# Design review: a minibinder against ribosomal silencing factor RsfS

Target, RsfS from a Lentisphaerota bacterium: MRLWNPRRFAAGNPAGRKGATIKPAVLLKKMRAALADRKAEDMLAFDVRRVSDITDYVLLASAGSTPHLRALTEEMERVLEEQGVRQYRISGEPSTGWVVVDCLDVVAHLMLEDKRKYYALEELWERAPRVR

Starting binder, 88 residues: SKKEEEAEKALKKITLNLLLLPIYMNEGQNYEDNKEEIKKAIEKFSKKIEKYLKKGEKILKDIPENKELKKLIEKRKKRFEKFMKAIQ

The two are predicted to dock like this:
Amino acid sequence: MRLWNPRRFAAGNPAGRKGATIKPAVLLKKMRAALADRKAEDMLAFDVRRVSDITDYVLLASAGSTPHLRALTEEMERVLEEQGVRQYRISGEPSTGWVVVDCLDVVAHLMLEDKRKYYALEELWERAPRVR
Amino acid sequence: SKKEEEAEKALKKITLNLLLLPIYMNEGQNYEDNKEEIKKAIEKFSKKIEKYLKKGEKILKDIPENKELKKLIEKRKKRFEKFMKAIQ
Repeated sequence: MRLWNPRRFAAGNPAGRKGATIKPAVLLKKMRAALADRKAEDMLAFDVRRVSDITDYVLLASAGSTPHLRALTEEMERVLEEQGVRQYRISGEPSTGWVVVDCLDVVAHLMLEDKRKYYALEELWERAPRVR
Repeated sequence: SKKEEEAEKALKKITLNLLLLPIYMNEGQNYEDNKEEIKKAIEKFSKKIEKYLKKGEKILKDIPENKELKKLIEKRKKRFEKFMKAIQ
């Protein structure tokens, strides 16, 4: 199991990629579009660059069922692989109702609706701009 | 003010650790062999949240007029309590 590594933000990106690396805002758009195509619900995205030093964007999306959450998770893996994102981690399982997709510049929370409402993660980012 | 800046820093640290805690909350059931490492990580972040909540609440006593900051710190405490219930 790979645990979150705090060193990921100490000296910048360890690979030092340029040119071929997708810009974080573009990656966010592709992730959002893919989730929308798979009918994710209640999607919100936050620009957290001014209030966080561990990521640029936070993305929230709800799923209506465990199979739906699994499909969303698989779609995120597909998008990340398609875009050449090599450093990412998926934590949790669709069966638990909460999956975290951490690709450094974007942290996505994919959740069943009851988990989404219970934890209300969007309230953590009330001081961050919404991404249209 | 300096007191407001200190409370803002505490709020930021609480928020950061509340972002990190779910990563470990969601790993425990899938990796039995790493159970102790996951417990230690959860305890570490939980203790940091408790520390900064205590610090923030202490500072708020010195700036009672800042009701917005008080409300935000109370919201973070409530969310932390939800996470702690889910871990148990």

The site spans a sheet surface around target S91 and W98, a loop containing I54, the stretch from Y118 to R127, and the N-terminal segment around W4. Binder helix 1 crosses this surface, helix 3 follows target Y118 to R127, and helix 2 meets the target's N-terminus. All structures and binding effects here are computed, with none measured experimentally.

## 1. A41→E

Owing to A41→E, the complex is predicted to strengthen greatly. On helix 2, alanine has no lasting target contact, whereas the longer glutamate reaches target L3. Helix 1 also adjusts: binder P22 meets target H109, binder I23 trades target W4 for D102, and binder N26 forms a backbone hydrogen bond with target G92. The gain may therefore owe as much to repositioning as to the glutamate's own contact. This design becomes the current lead.

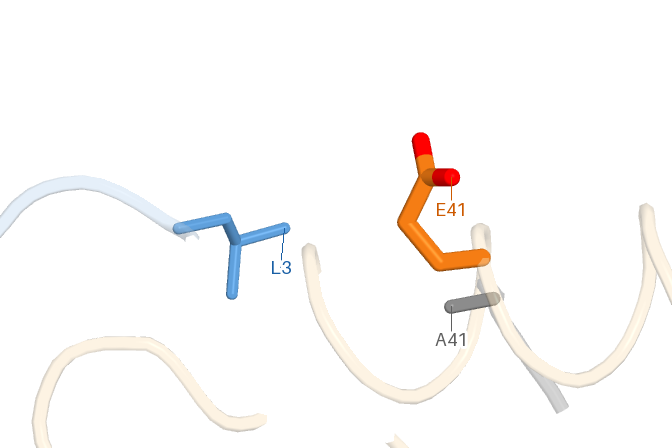
A41→E beside target L3, with the old side chain gray, the new one orange and the target blue. Each close-up shows one of several predicted models, with close polar atoms joined by dashes; the discussion ignores those that don't recur across predictions.

## 2. Q29→H/L72→I

Q29→H/L72→I makes predicted binding far worse. Position 29 on helix 1 lets go of target T96, while position 72 on helix 3 keeps target R127 but loses E126. Binder Y31 also loses its hydrogen bond to target R89. Either mutation could be responsible, and neither is kept.

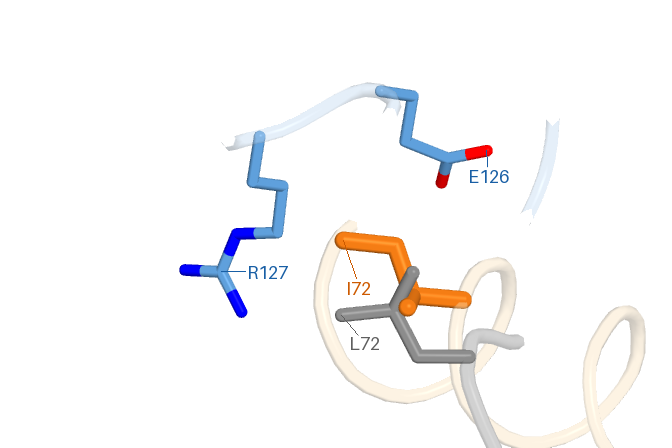
L72→I with target E126 and R127.

## 3. Y24→L/Y31→K

With Y24→L/Y31→K, the binder is predicted to fall far behind the current lead. Leucine has no hydroxyl to preserve binder Y24's hydrogen bond to the target W4 backbone, and only grazes target L3. In the binder's loop, lysine gives up Y31's packing and hydrogen bond with target R89, whose positive charge may repel it. Both tyrosines stay.

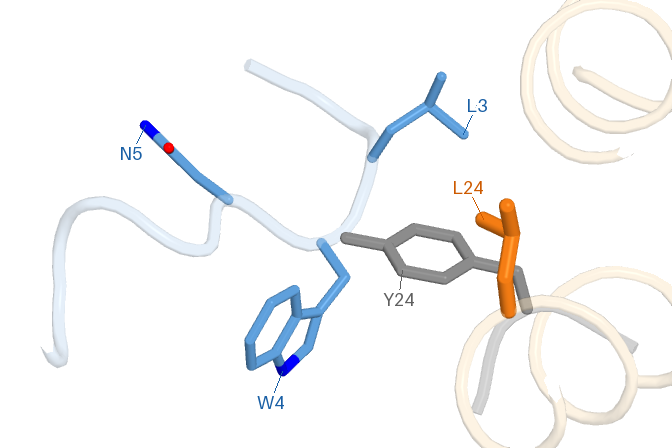
Y24→L with target L3, W4 and N5.

## 4. E27→R/E41→M

The modelled complex weakens with E27→R/E41→M. On helix 1, E27 forms a salt bridge with target R89 and a hydrogen bond with target S91. Arginine pairs with target D102 instead, but puts positive charge beside R89. Methionine at 41 loses target L3, so either change may contribute. The current lead stands.

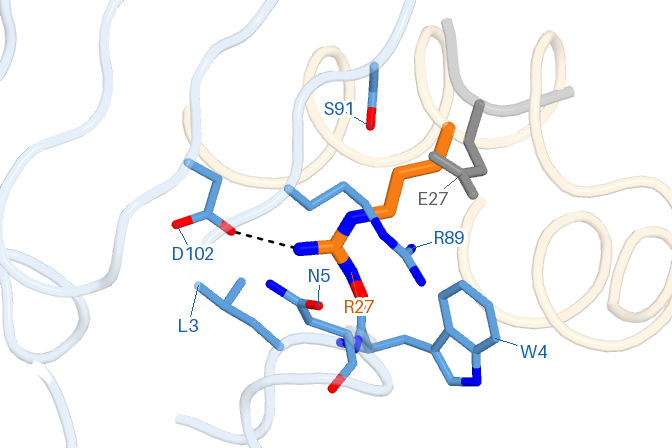
E27→R with target W4, R89, S91 and D102.

## 5. L16→D/N26→H

L16→D/N26→H improves predicted binding. Both sit on helix 1. Aspartate keeps leucine's contact with target S52 and I54 and adds hydrogen bonds to S52 and the D53 backbone, which may outweigh the like charge of target D53. Histidine stays against target G92 and W98 but drops the backbone bond to G92. Their effects cannot be separated, and both enter the current lead.

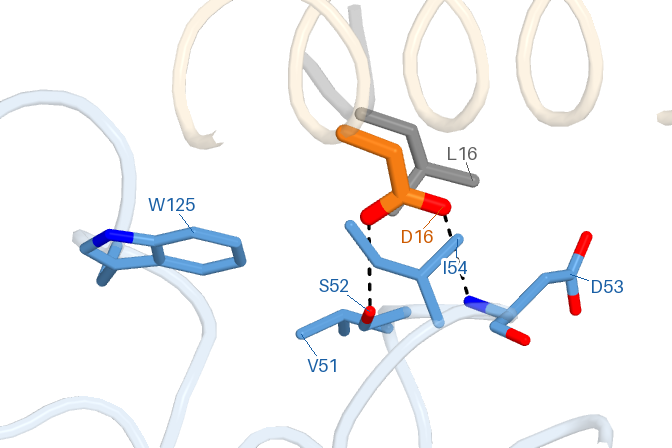
L16→D with target V51, S52, D53, I54 and W125.

## 6. E27→D/I38→T

Carrying E27→D/I38→T, the binder is expected to perform like the current lead. The shorter aspartate loses its bonds to target R89 and S91, and threonine on helix 2 gives up a marginal contact with target L3. Binder M25 and R79 gain contacts with target Y119 and Y118 respectively, perhaps compensating. Neither mutation is adopted.

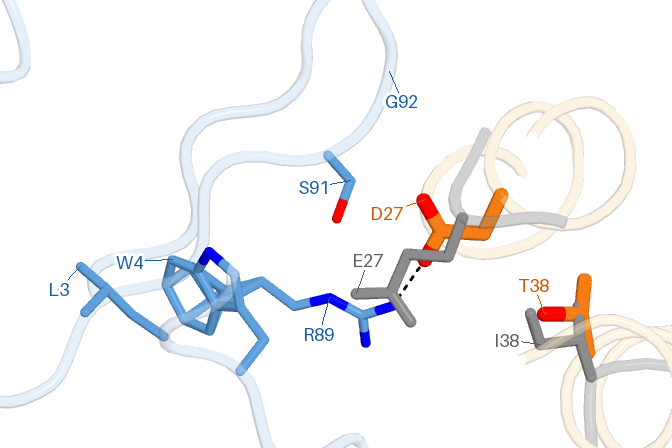
E27→D/I38→T with target L3, W4, R89, S91 and G92.

## 7. T15→N/N30→S

Through T15→N/N30→S, the computed complex strengthens. Like threonine, asparagine rests against target L124 and W125, but it also hydrogen-bonds to the L124 backbone. Farther along helix 1, serine loses only faint contact with target G92 and E93. Elsewhere, binder K13 pairs with target D53, and binder Y24 moves its backbone partner from target W4 to P6. The asparagine's bond is a plausible cause, though it is not isolated. Both mutations join the current lead.

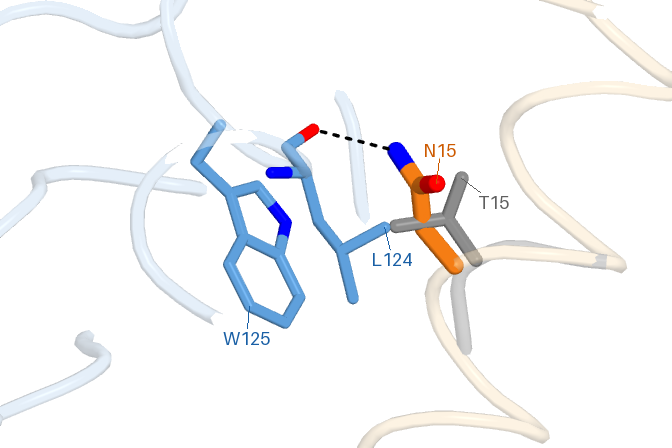
T15→N with target L124 and W125.

## 8. L19→F/I23→Y

L19→F/I23→Y sharply reduces predicted binding. Both positions face the target sheet from the middle of helix 1. Phenylalanine adds contact with target I54 and L124 but loses the backbone hydrogen bond to H109. Tyrosine bonds to target W4 and D102 while leaving R89. Neighboring binder L20, P22 and Y24 lose contacts, suggesting that the added bulk displaces the helix. The pair is dropped.

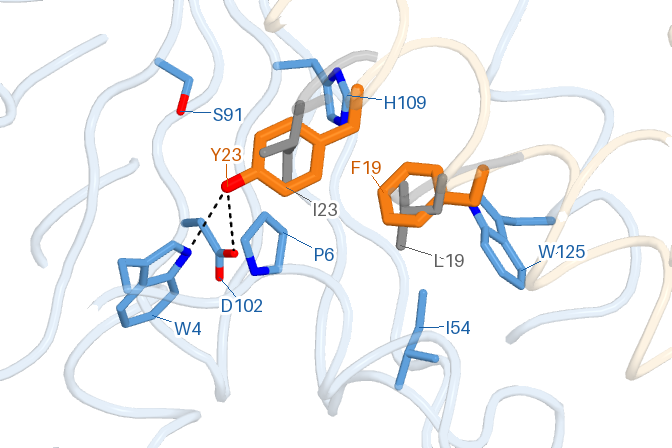
L19→F/I23→Y with target W4, P6, I54, S91, D102, H109 and W125.

## 9. I38→G/E68→Y

With I38→G/E68→Y, the binder is predicted to trail the current lead by a wide margin. Glycine removes the side chain lying against target W4 and may also loosen helix 2. Tyrosine on helix 3 makes fuller contact with target R127 than glutamate does, but removes a complementary charge. Neither mutation goes forward.

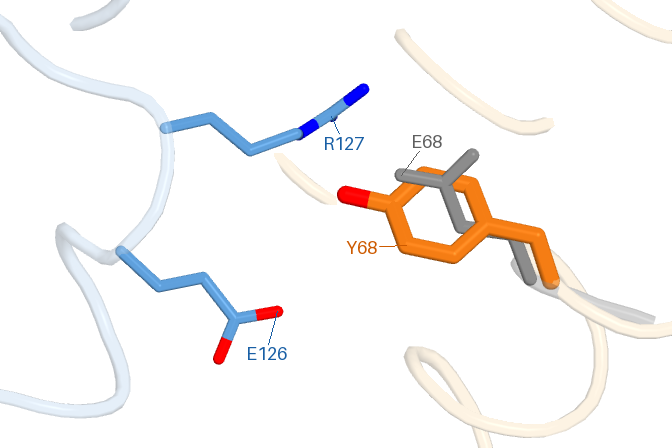
E68→Y with target E126 and R127.

## 10. M25→Y

Owing to M25→Y, the modelled complex weakens greatly. Neither side chain holds a target contact at this helix 1 position, so local contacts do not explain the result. The effect may be indirect, since binder K13 loses its salt bridge with target D53 and binder L19 its hydrogen bond with target H109. Methionine stays.

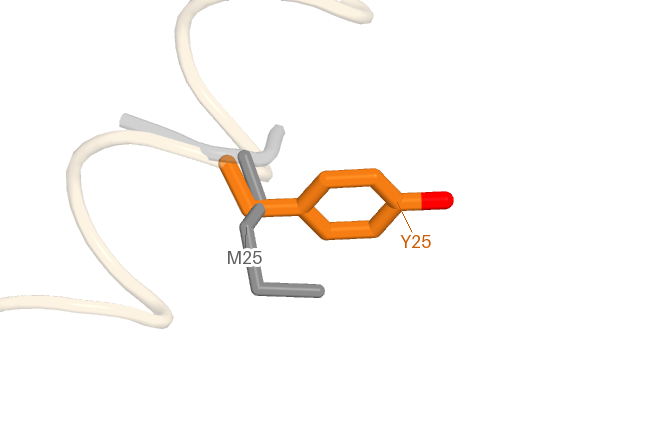
M25→Y, with no target residue near enough to draw.

## 11. K35→P

K35→P makes predicted binding worse. Neither residue engages the target, but proline restricts the backbone and could distort helix 2. That might explain why binder L20, Y24 and H26 lose interactions with target R8, P6 and S91, respectively. Lysine is retained.

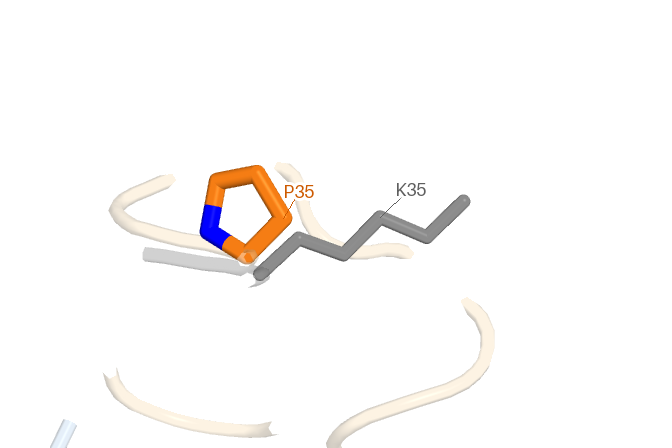
K35→P, with no target residue in drawing range.

## 12. L20→N/E27→A

Bearing L20→N/E27→A, the binder is expected to underperform the current lead severely. Polar asparagine on helix 1 loses leucine's contact with target R8 and only brushes I54. Alanine still touches target W4 but cannot form glutamate's hydrogen bonds to W4 and S91 or its salt bridge with R89. Lost packing and lost polar bonds may both matter, and the pair is rejected.

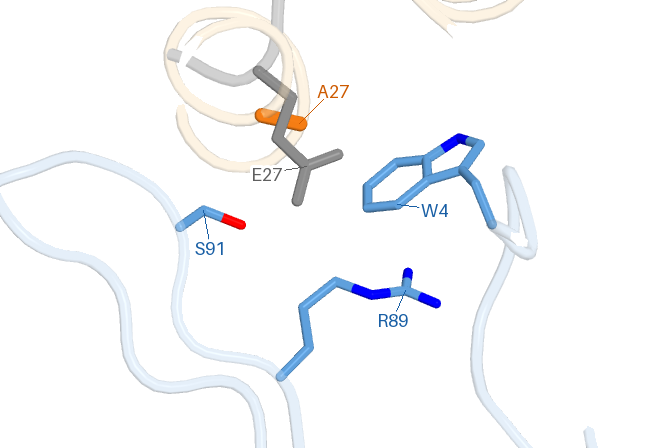
E27→A with target W4, R89 and S91.

## 13. E32→L

The complex is predicted to weaken as a result of E32→L. This binder loop position has no persistent target contact before or after. Binder I23 loses target R89 and D102, and binder Y24 its bond to target P6, but how the mutation brings this about is unclear. Glutamate stays.

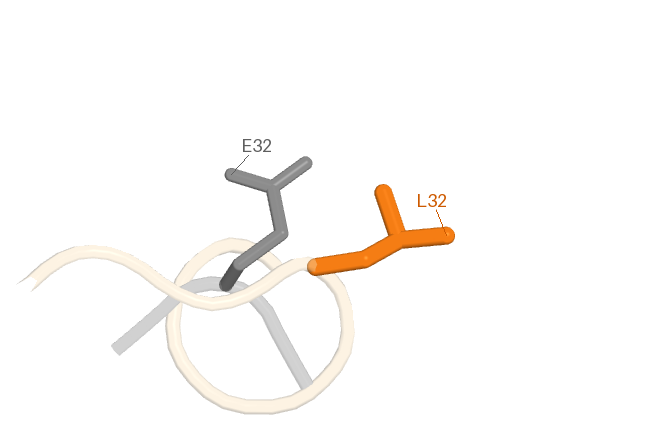
E32→L, with no target residue close enough to show.

## 14. I23→L

I23→L leaves predicted binding about the same. Leucine keeps contact with target S91, V100 and D102, loses R89, and hydrogen-bonds through its backbone to S91. An aliphatic side chain of equal size apparently fills this space equally well. The current lead keeps isoleucine.

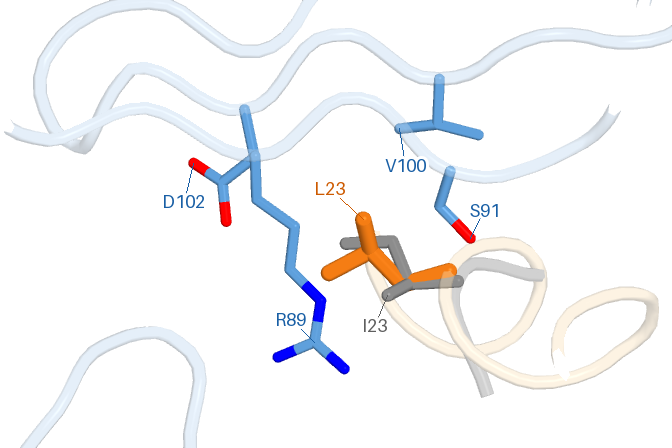
I23→L with target R89, S91, V100 and D102.

## 15. K82→R

With K82→R, the modelled binder performs like the current lead. Arginine on helix 3 preserves the packing against target Y118 and the hydrogen bond to its backbone, though contact with Y119 lapses. Either long, basic side chain seems to serve, and lysine remains.

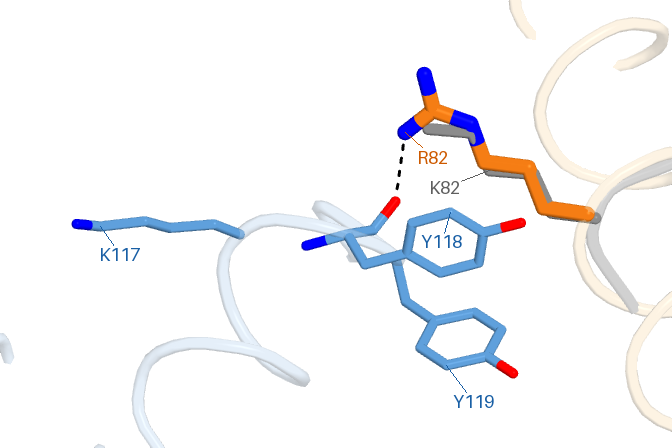
K82→R with target K117, Y118 and Y119.

## 16. K12→F

Because of K12→F, the computed complex becomes far weaker. Lysine on helix 1 lies along target V51 and S52 and forms a salt bridge with D53, whereas phenylalanine touches only V51. Hydrogen bonds from binder Y24, H26 and E27 also lapse. This single mutation suggests that positive charge suits the acidic target loop, and lysine is kept.

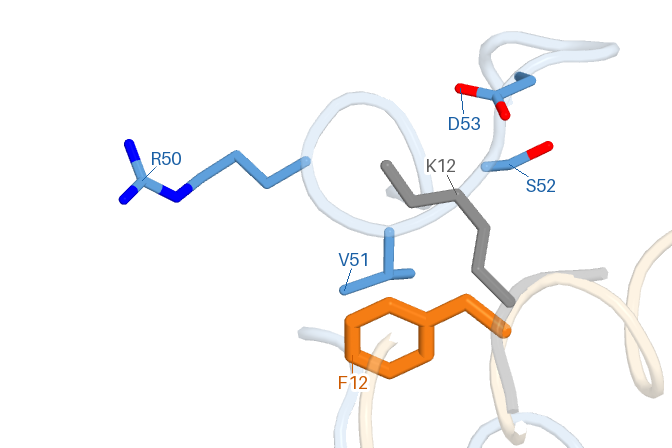
K12→F with target R50, V51, S52 and D53.

## 17. D16→S/E27→D

D16→S/E27→D makes predicted binding much worse. Serine hydrogen-bonds to target S52 and D53 and removes a like-charge pairing, while aspartate keeps the bonds to target W4, S91 and R89. Some packing against target S52 and S91 goes, but the contacts poorly explain so large a drop. E27→D is tolerated in design 6, which points tentatively to position 16, although the background differs. Neither is kept.

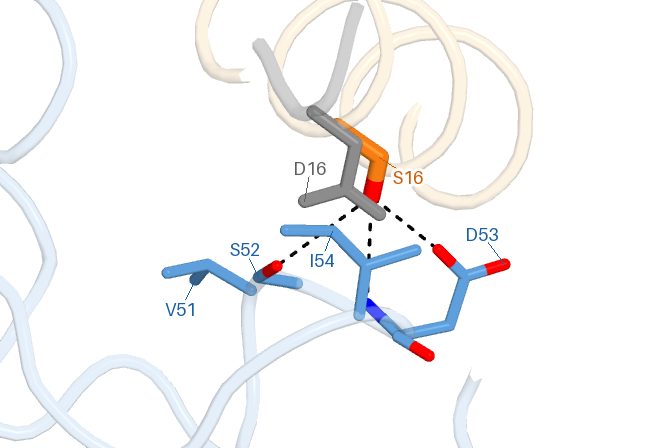
D16→S with target V51, S52, D53 and I54.

## 18. L11→I/L19→Y

With L11→I/L19→Y, the binder is predicted to fall well short of the current lead. Isoleucine on helix 1 loses only a glancing contact with target R127. Tyrosine keeps target W125 but leaves V58, V107 and H109 for S52, and binder N15 loses its packing against target L124 and W125. As in design 8, an aromatic ring may be too large for position 19. The pair is not adopted.

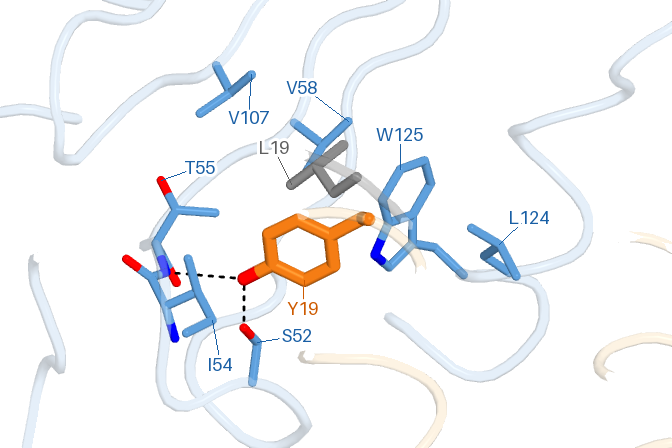
L19→Y with target S52, I54, V58, V107 and W125.

## The best design and what RsfS favors

Design 7 is the best overall. It carries T15→N/L16→D/N26→H/N30→S/A41→E and is predicted to bind far better than the start, with a confidently modelled interface.

Final sequence: SKKEEEAEKALKKINDNLLLLPIYMHEGQSYEDNKEEIKKEIEKFSKKIEKYLKKGEKILKDIPENKELKKLIEKRKKRFEKFMKAIQ

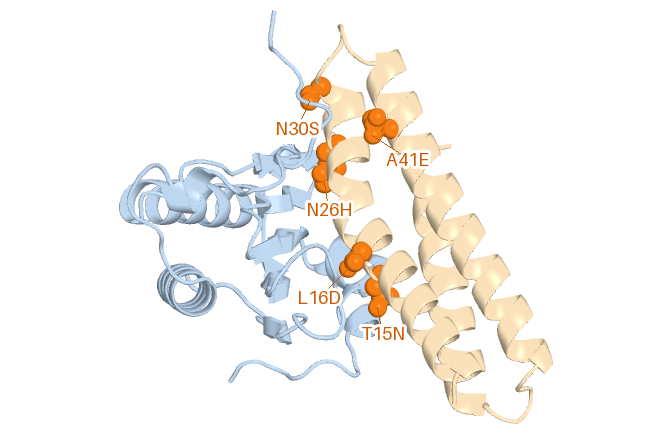
The final complex, with the target pale blue, the binder pale orange and side chains that differ from the start as orange spheres.

The predictions favor a compact nonpolar center on binder helix 1. Binder L19 sits among target V58, V107, H109 and W125, binder P22 meets target W98, and isoleucine or leucine at 23 covers target V100.

Around this center they favor matched polar groups: binder K12 and K13 beside target D53, binder D16 bonding to the same loop, and binder N15 bonding to the target L124 backbone. Binder H26 lies against target G92 and W98, and binder E27 pairs with target R89, though that salt bridge is lost without net cost in design 6. Binder Y24, Y31, I38 and E41 surround target W4. On helix 3, R76, R79 and lysine or arginine at 82 bond to the target backbone, while F83 covers target W98, Y119 and L121. Of the retained mutations, only A41→E is tested alone.

The predictions disfavor phenylalanine at binder position 12 and, on the evidence of paired mutations, aromatics at 19 or 23 and removal of the packing at 20, 24 and 31, or glycine at 38. Positions without target contacts also need care, since M25→Y, E32→L and K35→P each weaken predicted binding.